Side-chain changes in a minibinder against peptidase M23B

The target was peptidase M23B from the Parcubacteria group, possibly a single domain of that protein.

Target sequence: MRKIGPFLTAISPHSHKGPFRWAIDFLVPDGTIVLAAENGKVIELKENSNKWGASPKFRDLLNFVTVQHKDGEYSQYCHLSKLSVSNAGLRIGSLVKKGQTIATVGKTGWTDRDHLHFIVFRGDADPKNSFGFKSLRVKFE

Starting binder sequence: QSANLNLETKVELILAVILEKENPEYKFDFYEMGGEPGKKLGEAADEFKKMSIKELKEFFKENGVDYEKEMKEFKKELQ

All structures and effects on binding were computed rather than measured, and may be mistaken.

1. The first variant was K10→R + E36→D. Binder K10, in the first helix, had no lasting contact with the target, and E36, in the second, hydrogen-bonded through its backbone to target E44. The pair was predicted to be tolerated, with no gain, and the starting design remained the baseline. R10 also stayed clear of the target, D36 kept the backbone bond, and binder E12 added a salt bridge to target K134. Both changes preserved charge, which probably left little to distinguish the designs.

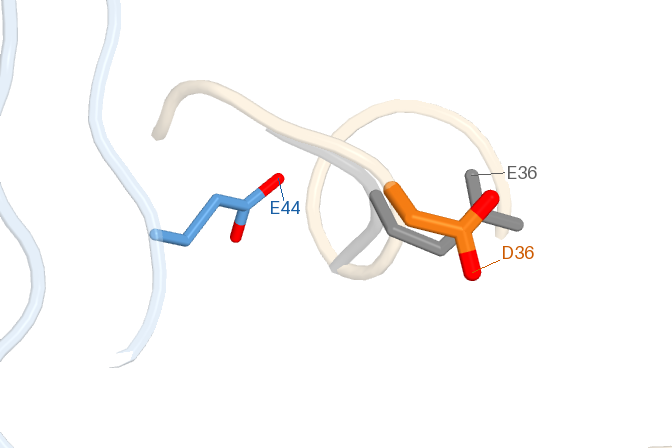
E36→D beside target E44, with the old side chain in gray, the new one in orange and target residues in blue. The close-ups each come from a single predicted structure, whose polar contacts are dashed; only those that persist from model to model count as bonds in the text.

2. G34→P altered a binder loop residue whose only contact was a backbone hydrogen bond to target Q76. Predicted binding was about the same, and the change was not kept. The proline retained that bond and rested against target L62, F64, Q76 and C78. However, binder F30, M33 and P37 each gave up some packing, which may have offset the new contact.

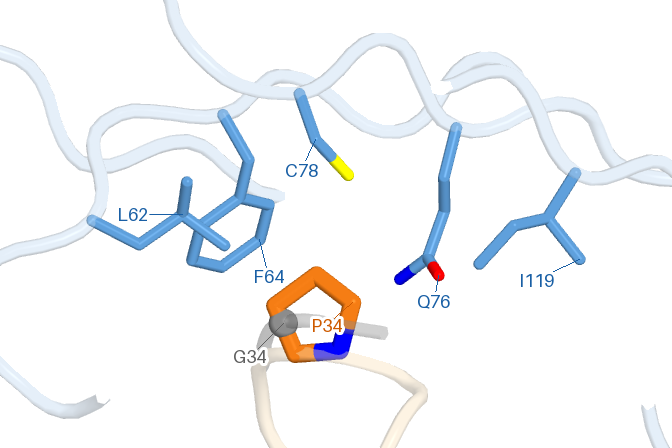
G34→P among target L62, F64, Q76, C78 and I119.

3. In E12→L + P37→A, the residues replaced were a first-helix glutamate salt-bridged to target R21 and a second-helix proline lying against target F121 and F131. This variant was expected neither to help nor to hurt. L12 traded the salt bridge for nonpolar contact with target P19, while A37 reached only F131. Either the original contacts contributed little or the gains and losses balanced.

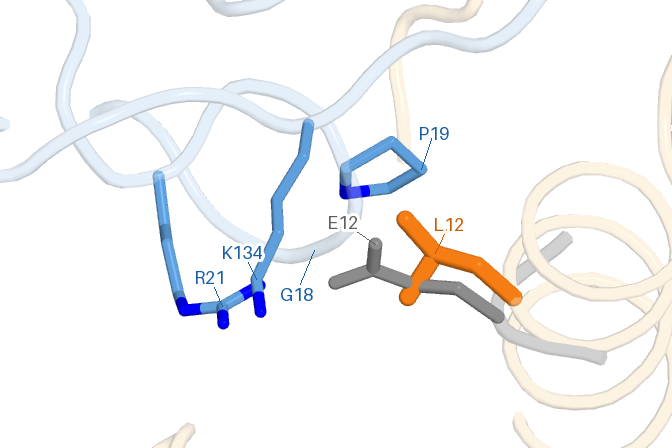
E12→L near target G18, P19, R21 and K134.

4. Y31→D replaced a binder loop tyrosine that leaned on target R59. The change was predicted to be damaging and was discarded. The variant could not be placed reliably on the target, so its contacts were uncertain. An acid might seem a natural partner for arginine, but the broad aromatic ring may have supported the loop in a way that a short carboxylate could not.

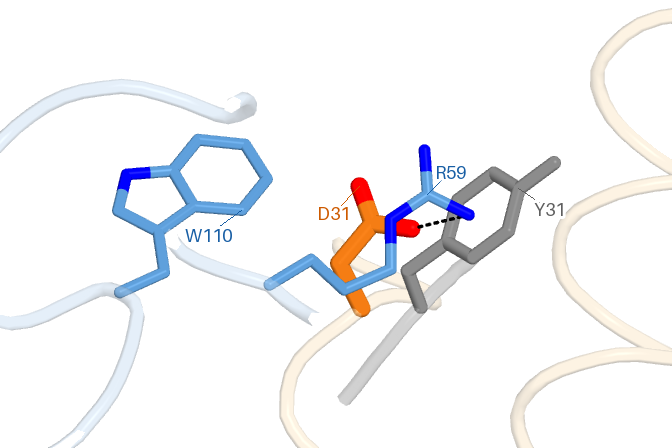
Y31→D with target R59 and W110.

5. G34→P + P37→F combined changes at the binder glycine bonded to target Q76 and the proline touching target F121 and F131. The combination was expected to help, and it became the baseline. P34 again met target L62, F64, Q76 and C78, and F37 extended the aromatic contact to target Y74. Binder Y31 and E32 also gained hydrogen bonds to target R59 and H16, respectively. Since G34→P alone had been neutral, the gain probably came from the phenyl ring filling an aromatic patch, whether by itself or together with P34.

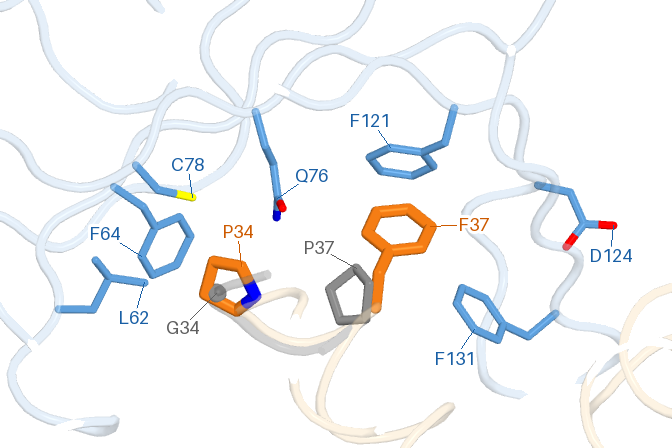
P37→F + G34→P against target L62, F64, Q76, C78, F121, D124 and F131.

6. Next came E36→M + L78→M. Binder E36 bonded through its backbone to target E44 but brought the two negative charges close, and L78, in the fourth helix, only grazed target G18 and R21. The modelled outcome was no appreciable change, so the baseline stood. M36 kept the backbone bond and touched target P127, M78 remained marginal, and binder E8 gained a salt bridge to target R122. Removing the like-charge pairing was apparently not enough to matter.

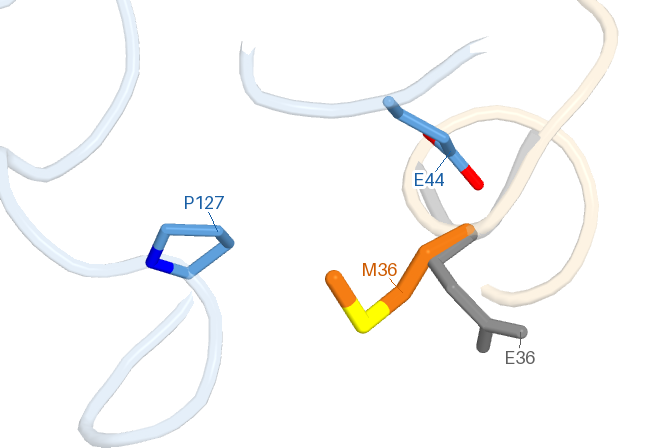
E36→M with target E44 and P127.

7. E36→K + E77→W reversed the binder charge next to target E44 and replaced a fourth-helix glutamate that lay against target R21 and formed a salt bridge with it. These changes were predicted to be tolerated but offered no advantage. K36 made only the existing backbone bond, without pairing with the E44 carboxylate. W77 lay against target R21 and W22, perhaps making up in surface contact for the lost salt bridge.

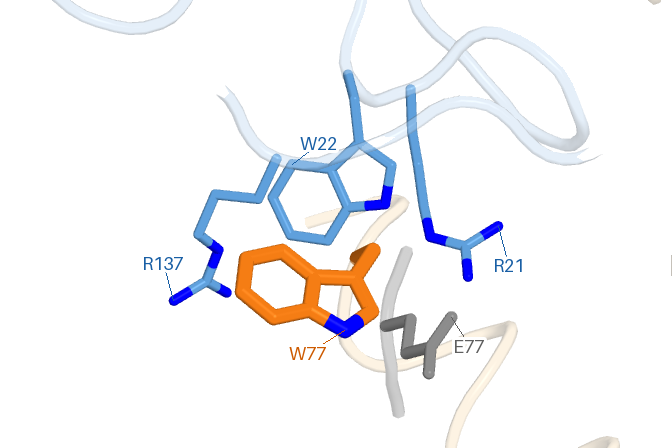
E77→W near target R21, W22 and R137.

8. In L13→E + E32→K, binder L13 of the first helix had only brushed target P19. Loop residue E32 had contacted target S15, F20 and H117, with hydrogen bonds to H117 and the H16 backbone. No net effect on binding was predicted, and the baseline was retained. E13 had no persistent partner, K32 touched only F20, and binder N4, L5 and N6 lost their contacts with target F131. Small packing gains at binder M33 and L78 did not obviously explain why these losses cost so little.

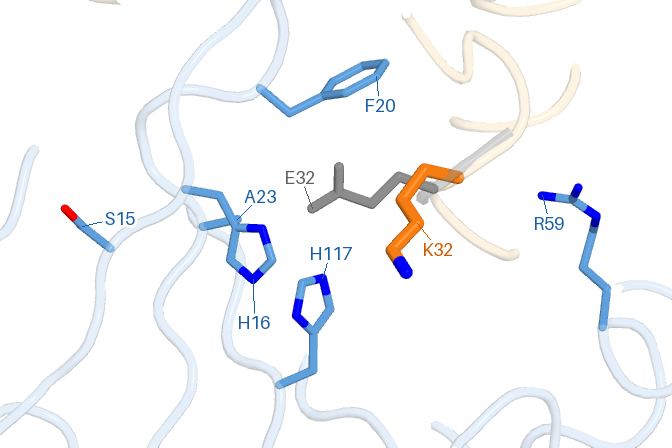
E32→K among target S15, H16, F20, A23, R59 and H117.

9. E12→D + L78→Q shortened the binder acid that bridged target R21 and K134, and replaced the leucine at the fringe of target G18 and R21. Predicted to be advantageous, this variant became the baseline. D12 kept the R21 salt bridge and lay against K134, while Q78 hydrogen-bonded to target K17 and the G18 backbone. Binder E8 also engaged target R122 and K134. An amide can satisfy exposed backbone groups as leucine and methionine cannot, a plausible source of the gain, although neither change was tested alone.

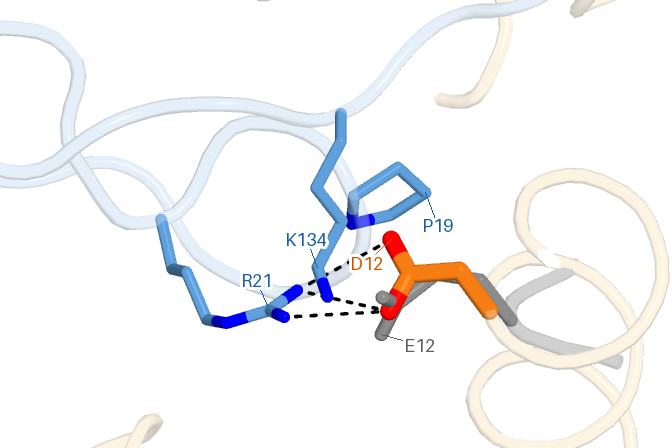
E12→D with target P19, R21 and K134.

10. E32→Y + E77→D acted on two binder glutamates. E32 touched target H16 and F20 and hydrogen-bonded to H117, and E77 contacted target W22 and formed a salt bridge with R21. The computed effect was neutral, and neither change was carried forward. Y32 lost the hydrogen bond but spread across target S15, F20 and W110, while D77 preserved the salt bridge and the W22 contact. Aromatic packing may have substituted for the polar interaction at position 32.

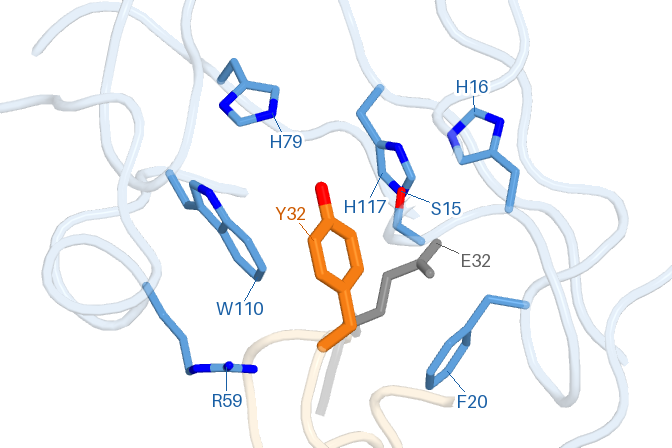
E32→Y among target S15, H16, F20, R59, H79, W110 and H117.

11. P34→A removed the binder proline ring seated against target L62, F64, Q76 and C78. This was expected to hurt, and proline was kept. Alanine preserved the backbone bond to Q76, but its side chain reached only F64. With F37 in place, the ring therefore appeared to matter, probably by filling this largely nonpolar site and restraining the loop, even though it had brought no gain in the starting design.

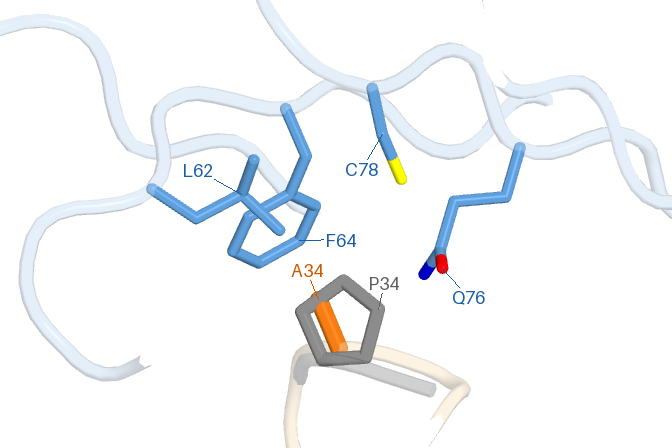
P34→A against target L62, F64, Q76 and C78.

12. E32→D + Q78→I changed the binder residue contacting target H16, F20 and H117 and the one hydrogen-bonded to target K17 and G18. The prediction was that the pair would be damaging, and it was set aside. D32 still bonded to H117 and touched F20, whereas I78 lost its hydrogen bonds and made only glancing contact with target R21. Because position 32 had accepted larger alterations, loss of the glutamine was the likelier cause, though this was not isolated.

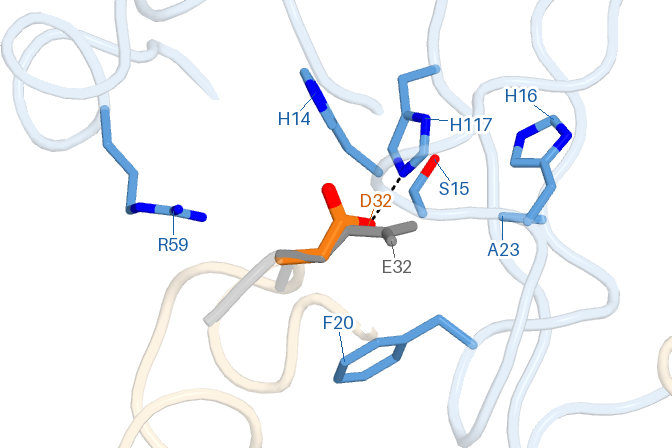
E32→D among target H14, S15, H16, F20, A23, R59 and H117.

13. E36→R returned to the binder glutamate whose backbone bonded to target E44. The change was predicted to be strongly advantageous and was adopted into the baseline. R36 kept that bond, lay along E44, formed a salt bridge with it and hydrogen-bonded to the backbone of target I43. Neighboring binder F37 also gained contact with target D124. Lysine had made no such side-chain contacts in variant 7, suggesting that positive charge alone was insufficient and that the reach and multiple donors of the guanidinium group were needed.

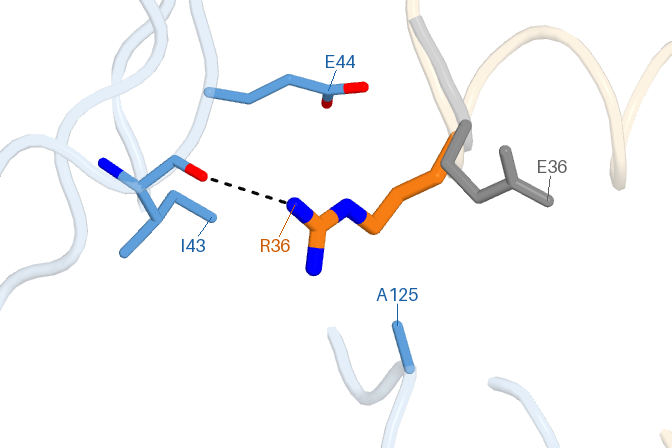
E36→R with target I43, E44 and A125.

14. N4→Q lengthened a residue in the binder's N-terminal loop that hydrogen-bonded to target S130 and, backbone to backbone, to F131. It was expected to hurt considerably, and the baseline was unchanged. Q4 retained the backbone bond but lost the one to S130. Farther away, binder T9 lost contact with F131, and R36 lost its bond to target I43. The extra methylene may have misplaced the amide and shifted the binder, but the contacts only partly explained so large an effect.

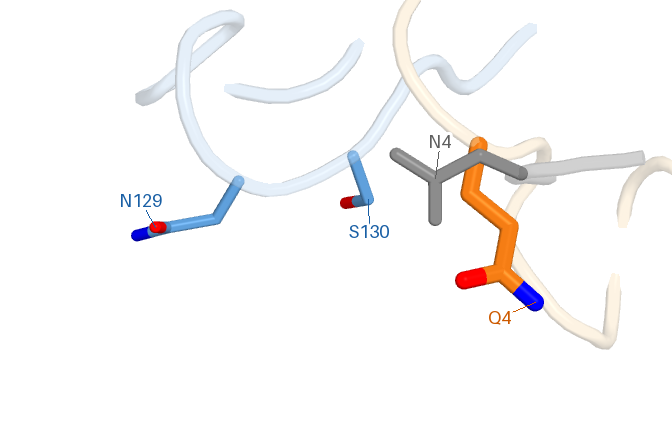
N4→Q near target N129 and S130.

15. R36→W + L41→G replaced two residues of the binder's second helix, the arginine engaging target I43 and E44 and a leucine nestled against target F20, F131 and F133. The variant was predicted to be severely damaging and was dropped. W36 kept the backbone bond to E44 and touched F131 but lost the arginine's polar contacts, while G41 scarcely reached F133. Glycine probably also left a cavity and weakened the helix. The share due to each change could not be separated.

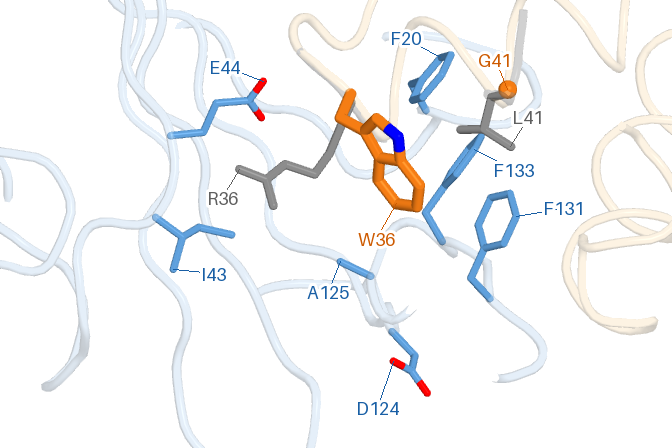
R36→W + L41→G with target F20, I43, E44, D124, A125, F131 and F133.

16. F37→P restored the starting residue at a binder position that now contacted target Y74, F121, G123, D124, A125, F131 and F133. A large loss of binding was predicted, so phenylalanine stayed. Proline reached only F131, and binder R36 again lost its bond to target I43. The result supported the reading of variant 5, in which a large ring filled an aromatic patch that proline and alanine left mostly vacant.

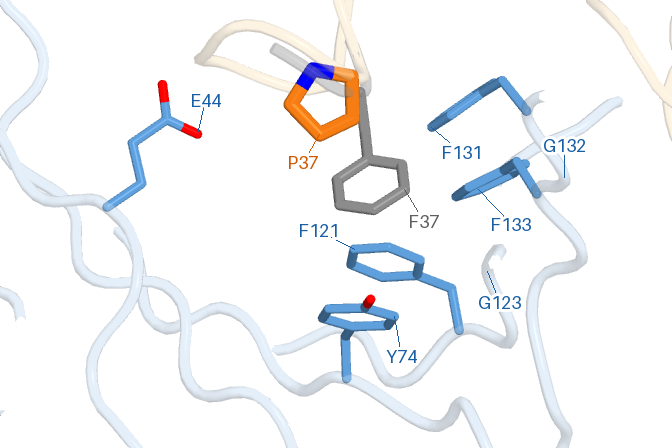
F37→P among target E44, Y74, F121, G123, F131, G132 and F133.

17. E8→R + F74→M involved binder E8, in the first helix, which formed a salt bridge with target R122 and touched K134, and binder F74, in the fourth, which rested on target G18 and R21. Together the changes were expected to hurt greatly, and they were not retained. R8 found no stable partner, M74 merely skimmed G18, and binder D12 lost its contacts with R21 and K134. Repulsion from the basic target residues and loss of the ring against R21 were both plausible causes, and neither was tested separately.

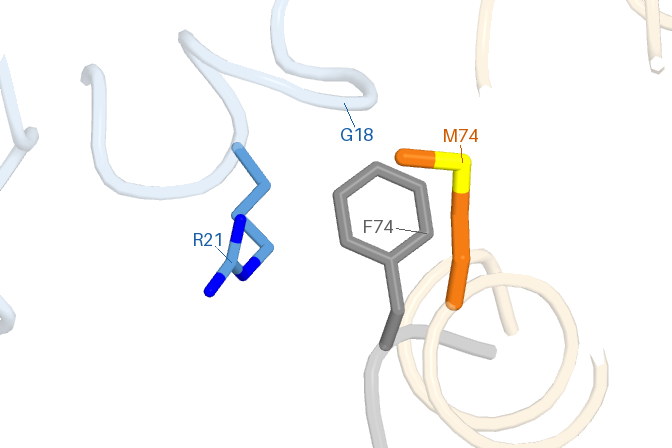
F74→M beside target G18 and R21.

The best design overall was variant 13, which carried E12→D + G34→P + E36→R + P37→F + L78→Q. It was predicted to bind far better than the starting design, and its interface was modelled with confidence.

Final binder sequence: QSANLNLETKVDLILAVILEKENPEYKFDFYEMPGRFGKKLGEAADEFKKMSIKELKEFFKENGVDYEKEMKEFKKEQQ

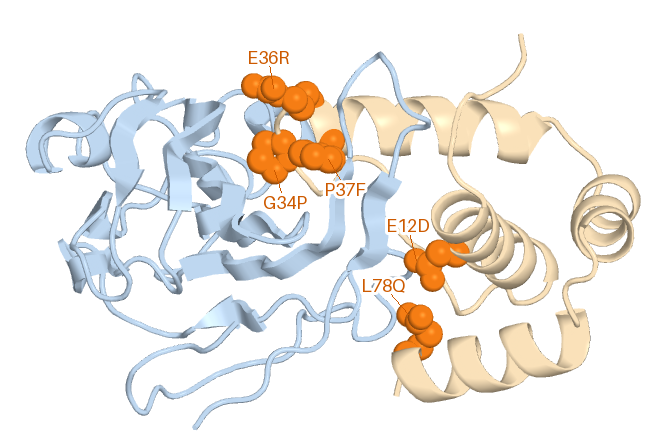
The whole final complex, with the target in pale blue, the binder in pale orange and side chains that differ from the start as orange spheres.

The predictions favored a nonpolar center formed by the binder's loop and second helix. This comprised proline at 34 against target L62, F64, Q76 and C78, phenylalanine at 37 against target Y74, F121 and F131, and M33 and L41 against target F20 and F133. Around it, they favored arginine at binder position 36 for target I43 and E44, asparagine at 4 for target S130, and tyrosine at 31 beside target R59. The best design also offered acids at 8 and 12 to target R122 and R21, and phenylalanine at 74 and glutamine at 78 to the target loop spanning K17 to R21, although the evidence for these came from paired changes.

Binder positions 10, 13, 32 and 77 appeared more permissive. The predictions argued against shrinking P34 or F37, lengthening N4 or putting aspartate at 31. With less certainty, they also disfavored glycine at 41, a positive charge at 8 and a nonpolar residue in place of Q78.